Target, a Streptomycetaceae protein of peptidase inhibitor family I36 (possibly just one domain): MRHRIATAAAVTLAASLAAVGLQGTAAHAADTYYCSTPLNLGQGISVDECIHLGGNGYWQPYLQIHNGWITVLGLSNDKQWINSGGVYNAYKPIPYTQAPPGTTTTIWGASTNWRNTCYVQGQAFVDFPGQAYQLNSPSVEVC

Starting design, a 70-residue minibinder: MDLKEADHLSQMPKEEAIKELEELGLKFLREEYEKNIEVNLLIFEKDGYLYKFPIWKGRVFAKNGAKIKA

A model of the two together, with the target as the first chain:
């Protein structure tokens, strides 16, 4: 039982319906997901950047890769972070990732409560061989 | 300037992008390293605001730009 490698547990933030009967003014205990309109890369491939507001006062950007092509899509040299009021933080490099055909692959950024203003936005650079793309989630209010 | 006015410049090579951004009325100040995202930024000024545009792989990413009161 030694040398067990702890895989990063998927941070699962469920929409909180358990707040039924509580005042709706609580820090928006329900999980909320905000995604950009997907960027069409051709060949049945699209990508979008999202931000998740957790009911625990944390937020987390994530990248979605919709691979409708017939082969595996590889991502390398990618970056994801939070922009708040023109200041950047909560940076996480995206490791080499393979998105299988016919799937949607989700790549989570850093979970954080950092902000510079009351608005936070997920931002990402993604690189498919030969072409780099920029992505922005909606900017969302957290105060 | 509304940042969306620069969106069409995204992925343009750095030197060309500086020229185009100056034609939009921004004054180029400097290129500086932004350690928090490990990329360089082009910094411009107009009317009391700073405009920051990331450079990645030799190209400007205007859609990831920021406008900040100076």
């Amino acid at each position: 039982m030694r040398h067990r490698i702890a895989t990063a547990a998927a941070v699962t933030l469920a929409a909180s319906l358990a707040a039924v009967g509580l005042q709706g003014t609580a820090a928006h205990a329900a999980d909320t997901y905000y995604c950009s309109t997907p960027l069409n890369l051709g060949q049945g491939i699209s990508v979008d950047e999202c931000i998740h507001l957790g009911g625990n006062g944390y937020w987390q950007p994530y990248l979605q890769i919709h691979n409708g092509w017939i082969t595996v899509l590889g991502l390398s040299n990618d970056k994801q972070w939070i922009n708040s009021g023109g200041v950047y933080n909560a940076y996480k490099p995206i490791p080499y990732t393979q998105a299988p055909p016919g799937t949607t692959t989700t790549i989570w950024g850093a979970s954080t409560n950092w902000r510079n203003t009351c608005y936070v936005q997920g931002q990402a650079f993604v690189d498919f061989p030969g072409q780099a793309y920029q992505l922005n989630s909606p900017s969302v209010e957290v105060c | 300037m509304d940042l969306k006015e620069a969106d069409h410049l995204s992925q343009m090579p750095k030197e060309e992008a500086i020229k185009e951004l100056e034609e939009l009325g921004l004054k180029f100040l400097r290129e500086e390293y932004e350690k928090n995202i490990e990329v360089n930024l082009l910094i411009f000024e107009k009317d009391g605001y700073l405009y920051k545009f990331p450079i990645w792989k030799g190209r400007v990413f205007a859609k990831n730009g920021a406008k900040i009161k100076a």

The site is mostly strand surface. It includes the target's aromatic Trp81, Tyr88 and Phe125, polar Asn83, Gln134 and Asn136, and charged Lys79 and Asp127, with loops contributing Asp78, Gly86 and Tyr91. All structures and outcomes here are computed, and none has been measured. Each mutant is compared with the parent, meaning the best design up to that point.

## Lys52Leu

Lys52, on the binder's third strand, only grazes the target's Gly86 and Tyr88. With leucine there, predicted affinity is about the same, so the parent stays.

Leucine is just as distant, which suggests the position contributes little in this design. Hydrogen bonds from binder Ser10 and Gln11 disappear without evident cost.

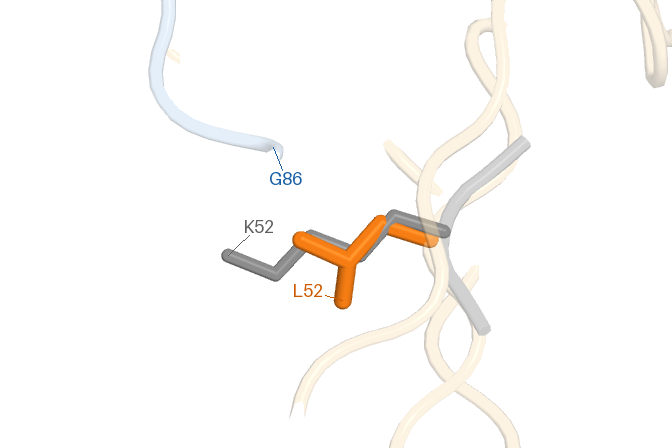
Lys52Leu beside target Gly86, with the old side chain gray, the new one orange and target residues blue. Dashes in these pictures mark polar contacts in a single prediction; some don't hold up in repeat predictions, and the text doesn't count them.

## Asn64Gly

The binder's loop residue Asn64 rests against target Phe125 and Gln134, and its backbone hydrogen-bonds to Tyr88. Predicted affinity is much higher with glycine, and this mutant becomes the parent.

The backbone bond survives, while the side-chain contacts go. Lost contacts hardly explain a gain, but glycine may relieve crowding or allow a loop shape that strains asparagine.

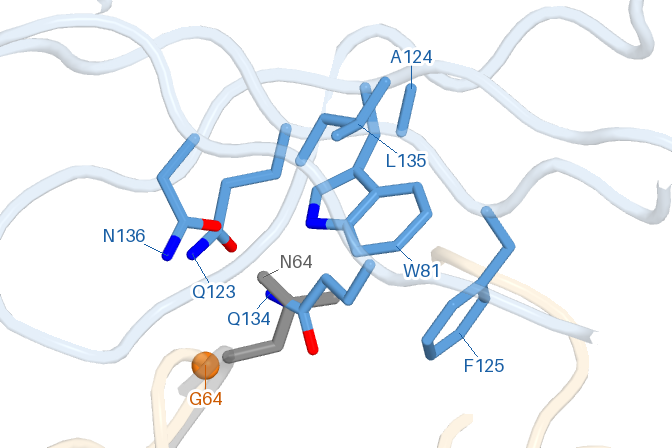
Asn64Gly with surrounding target residues, including Phe125, Gln134 and Asn136.

## Phe61Met

Binder Phe61 sits in a loop over the target's Phe125, Ala132, Tyr133 and Gln134. The change gives higher predicted affinity and is carried forward.

Methionine reaches the same four residues, and binder Lys63 regains contact with target Gln134. A flexible nonpolar chain probably fits this patch more closely than a rigid ring does.

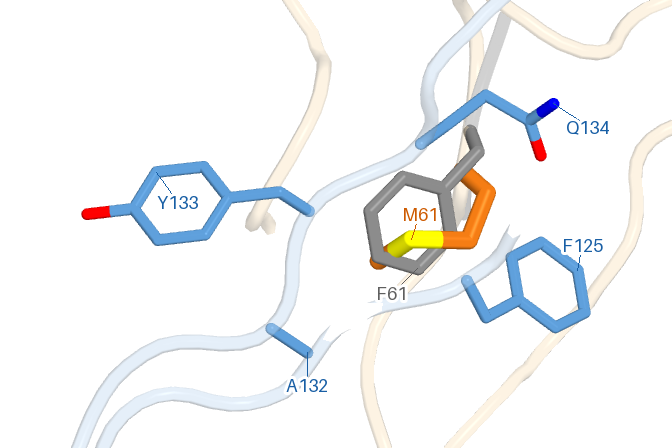
Phe61Met against target Phe125, Ala132, Tyr133 and Gln134.

## Lys52Asn + Ala66Leu

In the current parent, Lys52 hydrogen-bonds to the backbone of target Gly86, while Ala66, on the binder's fourth strand, brushes Gly86 and Tyr88. Together the changes make predicted affinity much lower, and neither is kept.

Leu66 lies against both target residues, but Asn52 makes no lasting contact, and binder Ile68 leaves Gly86. The lost hydrogen bond or a poorly fitting leucine could be responsible; the pair cannot separate them.

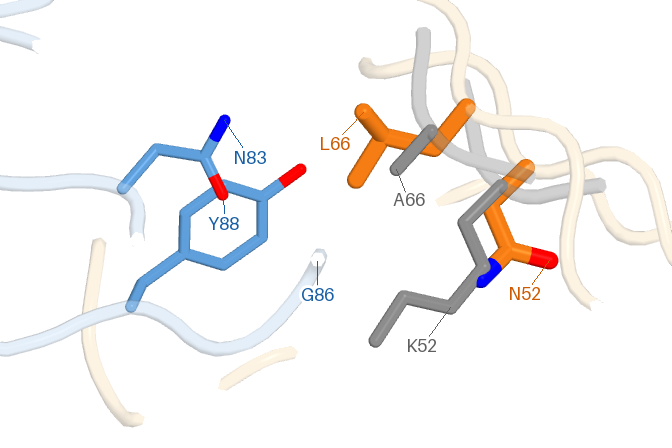
Lys52Asn + Ala66Leu near target Asn83, Gly86 and Tyr88.

## Met61Asp

Met61 covers the target patch of Phe125, Ala132, Tyr133 and Gln134. Aspartate comes out lower in predicted affinity, so methionine stays.

Asp61 gains a hydrogen bond to target Asn136 but no longer reaches Ala132 or Tyr133, and binder Pro54 slips off Phe125. New hydrogen bonds, here and elsewhere, apparently cannot pay for placing a short, charged group against an aromatic surface.

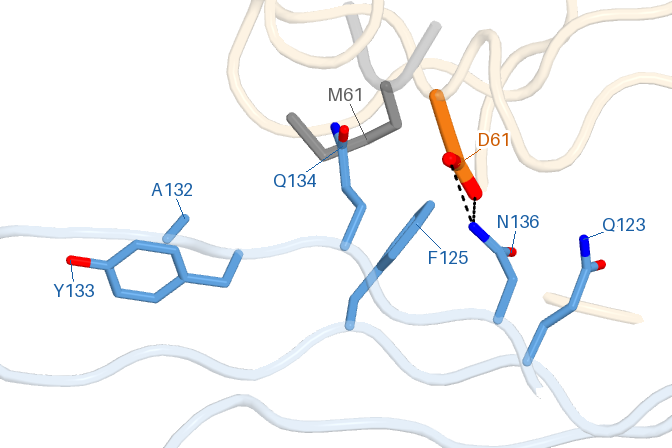
Met61Asp with target residues including Phe125, Gln134 and Asn136.

## Glu38Met + Met61Val

Glu38, on the binder's second strand, forms a salt bridge with target Lys79 and both touches and hydrogen-bonds to Tyr91. Met61 lies on the Phe125 patch. Predicted affinity is far lower for this pair, which is dropped.

The mutant has no reliably modelled binding arrangement, so its contacts are unknown. Methionine cannot reproduce glutamate's polar bonds, and valine is shorter than the methionine it replaces; either could matter.

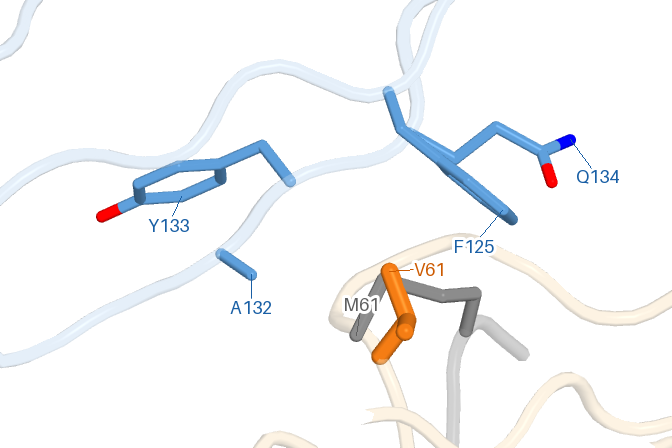
The Met61Val change beside target Phe125, Ala132, Tyr133 and Gln134.

## Ile37Glu + Met61Tyr

The binder's loop residue Ile37 nestles against target Trp81 and Tyr88, with a backbone hydrogen bond to Lys79. Met61 again starts on the Phe125 patch. The result is a much lower predicted affinity, leaving the parent in place.

Here too, the complex is too uncertain to read. A charge against two aromatic rings is plausibly costly, and tyrosine restores bulk at 61, but neither change is tested alone.

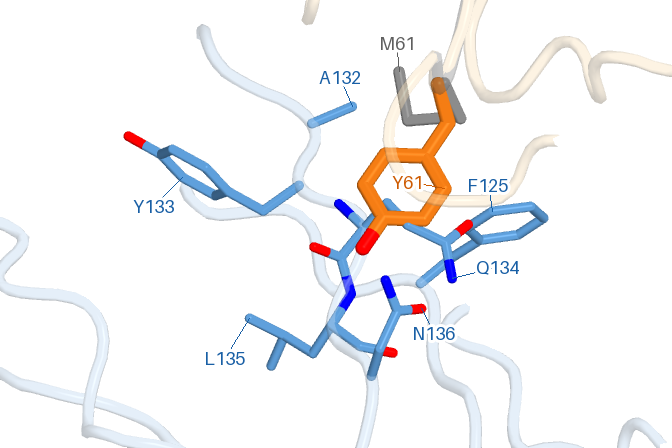
Met61Tyr, laid onto the parent's pose, near target Phe125 and Ala132 through Asn136.

## Met61Trp

This mutant puts the largest side chain where Met61 meets target Phe125, Ala132, Tyr133 and Gln134. Predicted affinity is lower, and the change is discarded.

Tryptophan touches all four, but binder Val39 loses target Phe125 and binder Trp56 loses Asp78 and Lys79. The big ring may displace its neighbors. Methionine's advantage over phenylalanine, tryptophan and aspartate suggests a need for flexible, moderate, nonpolar bulk.

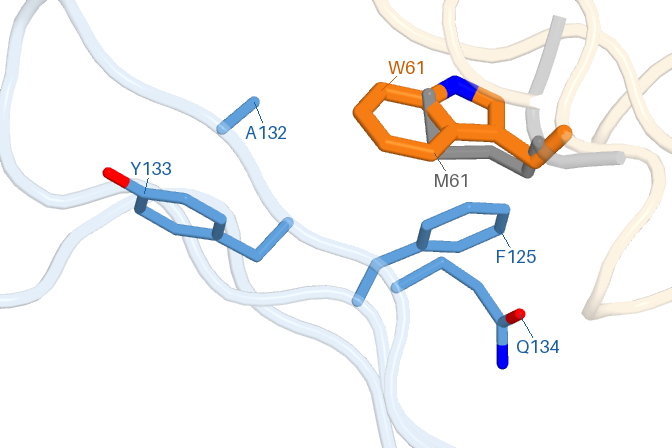
Met61Trp against target Phe125, Ala132, Tyr133 and Gln134.

## Val39Thr

Val39, on the binder's second strand, contacts target Lys79 and Phe125. Threonine leaves predicted affinity essentially unchanged, and the parent keeps valine.

Thr39 holds Phe125 but lets go of Lys79, while binder Glu38 trades its salt bridge to Lys79 for a backbone hydrogen bond. Threonine has nearly the shape of valine, which probably explains why its hydroxyl is tolerated.

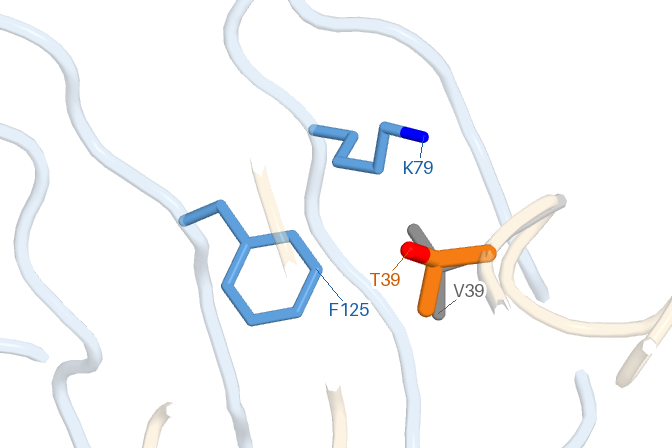
Val39Thr beside target Lys79 and Phe125.

## Glu34Arg + Glu38Arg

Glu34, on the binder's first strand, leans on target Tyr88, and Glu38 engages Lys79 and Tyr91. Reversing both charges yields far lower predicted affinity, so both glutamates remain.

No trustworthy model of the complex emerges. Repulsion between Arg38 and the target's Lys79 is a reasonable guess, although Arg34 may contribute too.

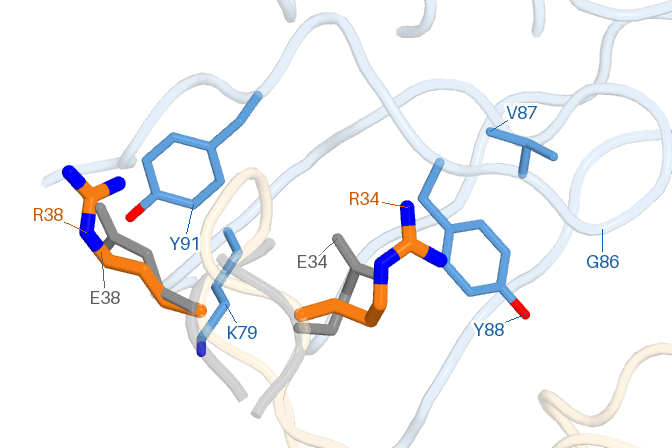
Glu34Arg + Glu38Arg with target residues including Lys79, Tyr88 and Tyr91.

## Lys63Ser

The binder's loop residue Lys63 touches target Gln134 and hydrogen-bonds through its backbone to Asn136. There is no real shift in predicted affinity, and the parent stands.

Serine keeps the backbone bond and gives up the Gln134 contact. The long lysine side chain therefore seems dispensable.

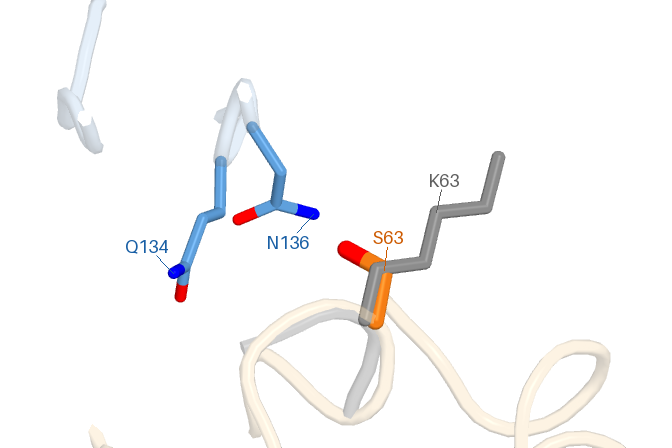
Lys63Ser near target Gln134 and Asn136.

## Lys57Glu

Lys57, in a binder loop, lies against target Asp127 and forms a salt bridge with it. With glutamate, predicted affinity is lower, so lysine is retained.

Glu57 puts a negative charge close to the aspartate, and neighboring Trp56 loses contact with target Lys79. Turning an attraction into a repulsion is the likely cause.

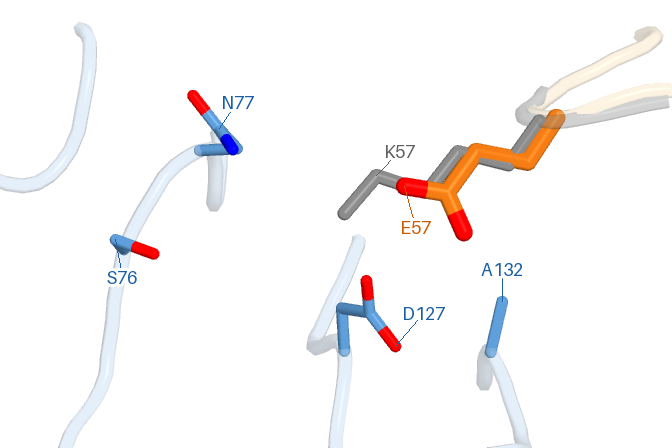
Lys57Glu near target Ser76, Asn77, Asp127 and Ala132.

## Val39Leu

Here the valine that touches target Lys79 and Phe125 grows by one carbon. Predicted affinity is much lower, and the mutant is set aside.

Leucine still meets both residues, but the binder loses the Glu38 salt bridge, the Trp56 contact with target Asp78, and the close fit of Lys57 against Asp127. The first two also vanish harmlessly with threonine, so they are unlikely to be the whole story. More probably, this spot suits a compact side chain branched near the backbone, a shape that also favors strands.

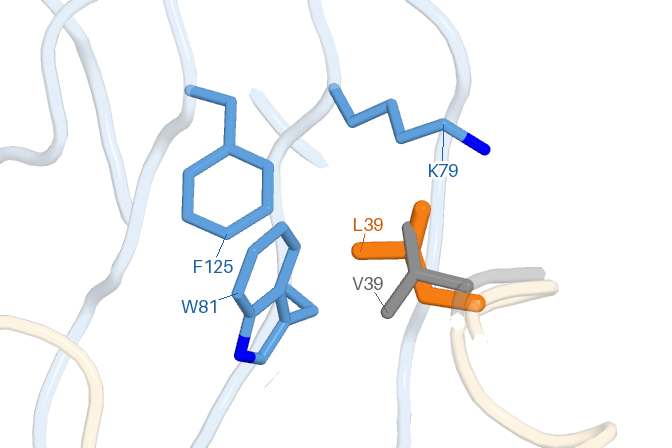
Val39Leu beside target Lys79, Trp81 and Phe125.

## Glu38Asn

This time Glu38, the partner of target Lys79 and Tyr91, is changed alone. The mutant has lower predicted affinity and does not replace the parent.

Asn38 makes only a backbone hydrogen bond to Lys79, and binder Val39 and Trp56 also lose touch with that lysine. Since Val39Thr sheds the salt bridge without penalty, the shorter side chain's failure to reach Tyr91 may be the more important loss.

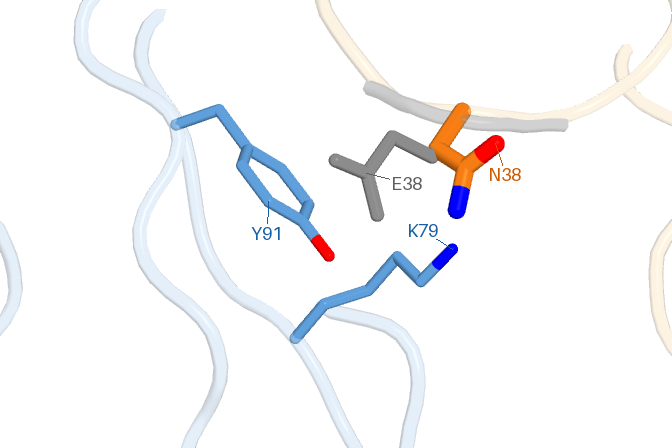
Glu38Asn beside target Lys79 and Tyr91.

## Val60Leu + Ala66Gln

The binder's loop residue Val60 has no persistent target contact, and Ala66 only skims target Gly86 and Tyr88. Predicted affinity is higher for the pair, making it the new parent.

Leu60 stays clear of the target. Gln66 settles against Gly86 and hydrogen-bonds to its backbone, as well as to Asn83 and Tyr88. Binder Glu38 and Gly64 gain backbone bonds, while Lys52 loses its bond to Gly86. The glutamine's polar network is an appealing explanation, but an indirect effect of Leu60 cannot be excluded.

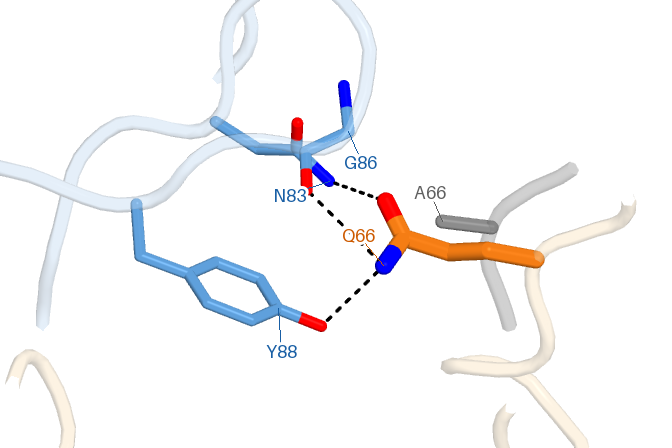
The Ala66Gln change among target Asn83, Gly86 and Tyr88.

## Asn36Ile + Trp56Val

Asn36, in a binder loop, rests on target Tyr88 and hydrogen-bonds to its backbone. Trp56, on the third strand, spans target Asp78, Phe125, Val126, Asp127 and Ala132. These changes leave predicted affinity far lower and are not adopted.

Ile36 still touches Tyr88 but cannot make the hydrogen bond. Val56 reaches only Phe125 and Ala132, and binder Lys57 no longer lies against Asp127. Both the missing bond and the uncovered surface could hurt, in unknown proportions.

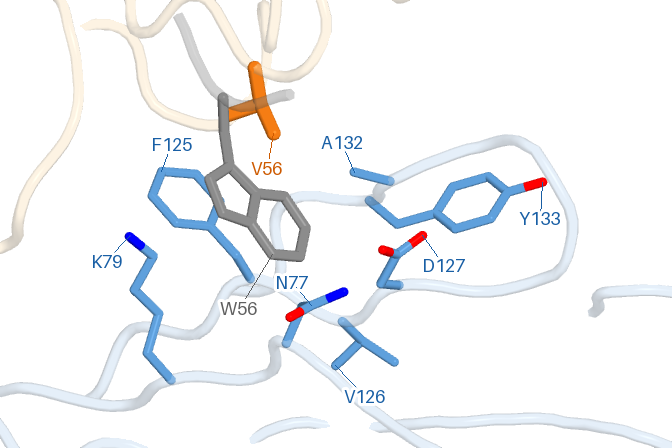
The Trp56Val change with target residues including Phe125, Val126, Asp127 and Ala132.

## The design and the target's preferences

The best design is Val60Leu + Phe61Met + Asn64Gly + Ala66Gln, with a confidently modelled interface and much higher predicted affinity than the start.

Final sequence: MDLKEADHLSQMPKEEAIKELEELGLKFLREEYEKNIEVNLLIFEKDGYLYKFPIWKGRLMAKGGQKIKA

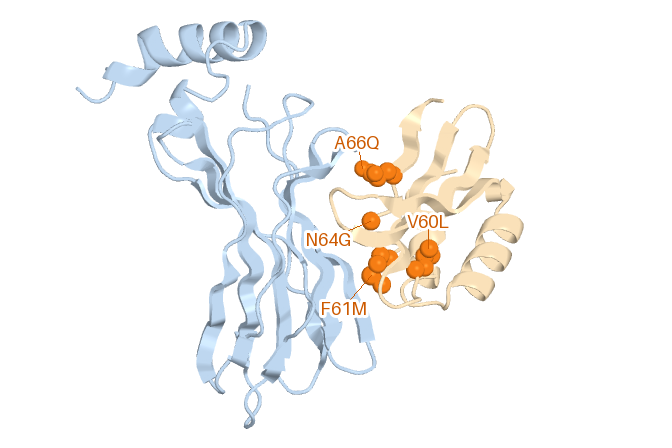
The final complex, with the target pale blue, the binder pale orange and the side chains that differ from the start as orange spheres.

Around the target's Phe125, the predictions favor careful fit over added bulk: glycine at binder position 64, flexible methionine at 61, and compact valine or threonine at 39. Broad Trp56 covers the adjoining surface, and positive Lys57 complements target Asp127.

Around the target's Tyr88, they favor nonpolar Ile37 against Trp81, hydrogen-bonding Asn36, Glu38 reaching Tyr91 beside Lys79, and Gln66 bonding to Asn83, Gly86 and Tyr88. The evidence for binder positions 36, 37, 56 and 66 comes only from paired changes, so it is less certain. Position 63 appears to contribute mainly through its backbone, and 52 tolerates leucine in the starting design.

The predictions argue against leucine at 39, a large ring or an acid at 61, a negative charge at 57, and shortening Glu38 to asparagine. Every pair that removes Glu38 also fares badly, so that glutamate looks worth keeping.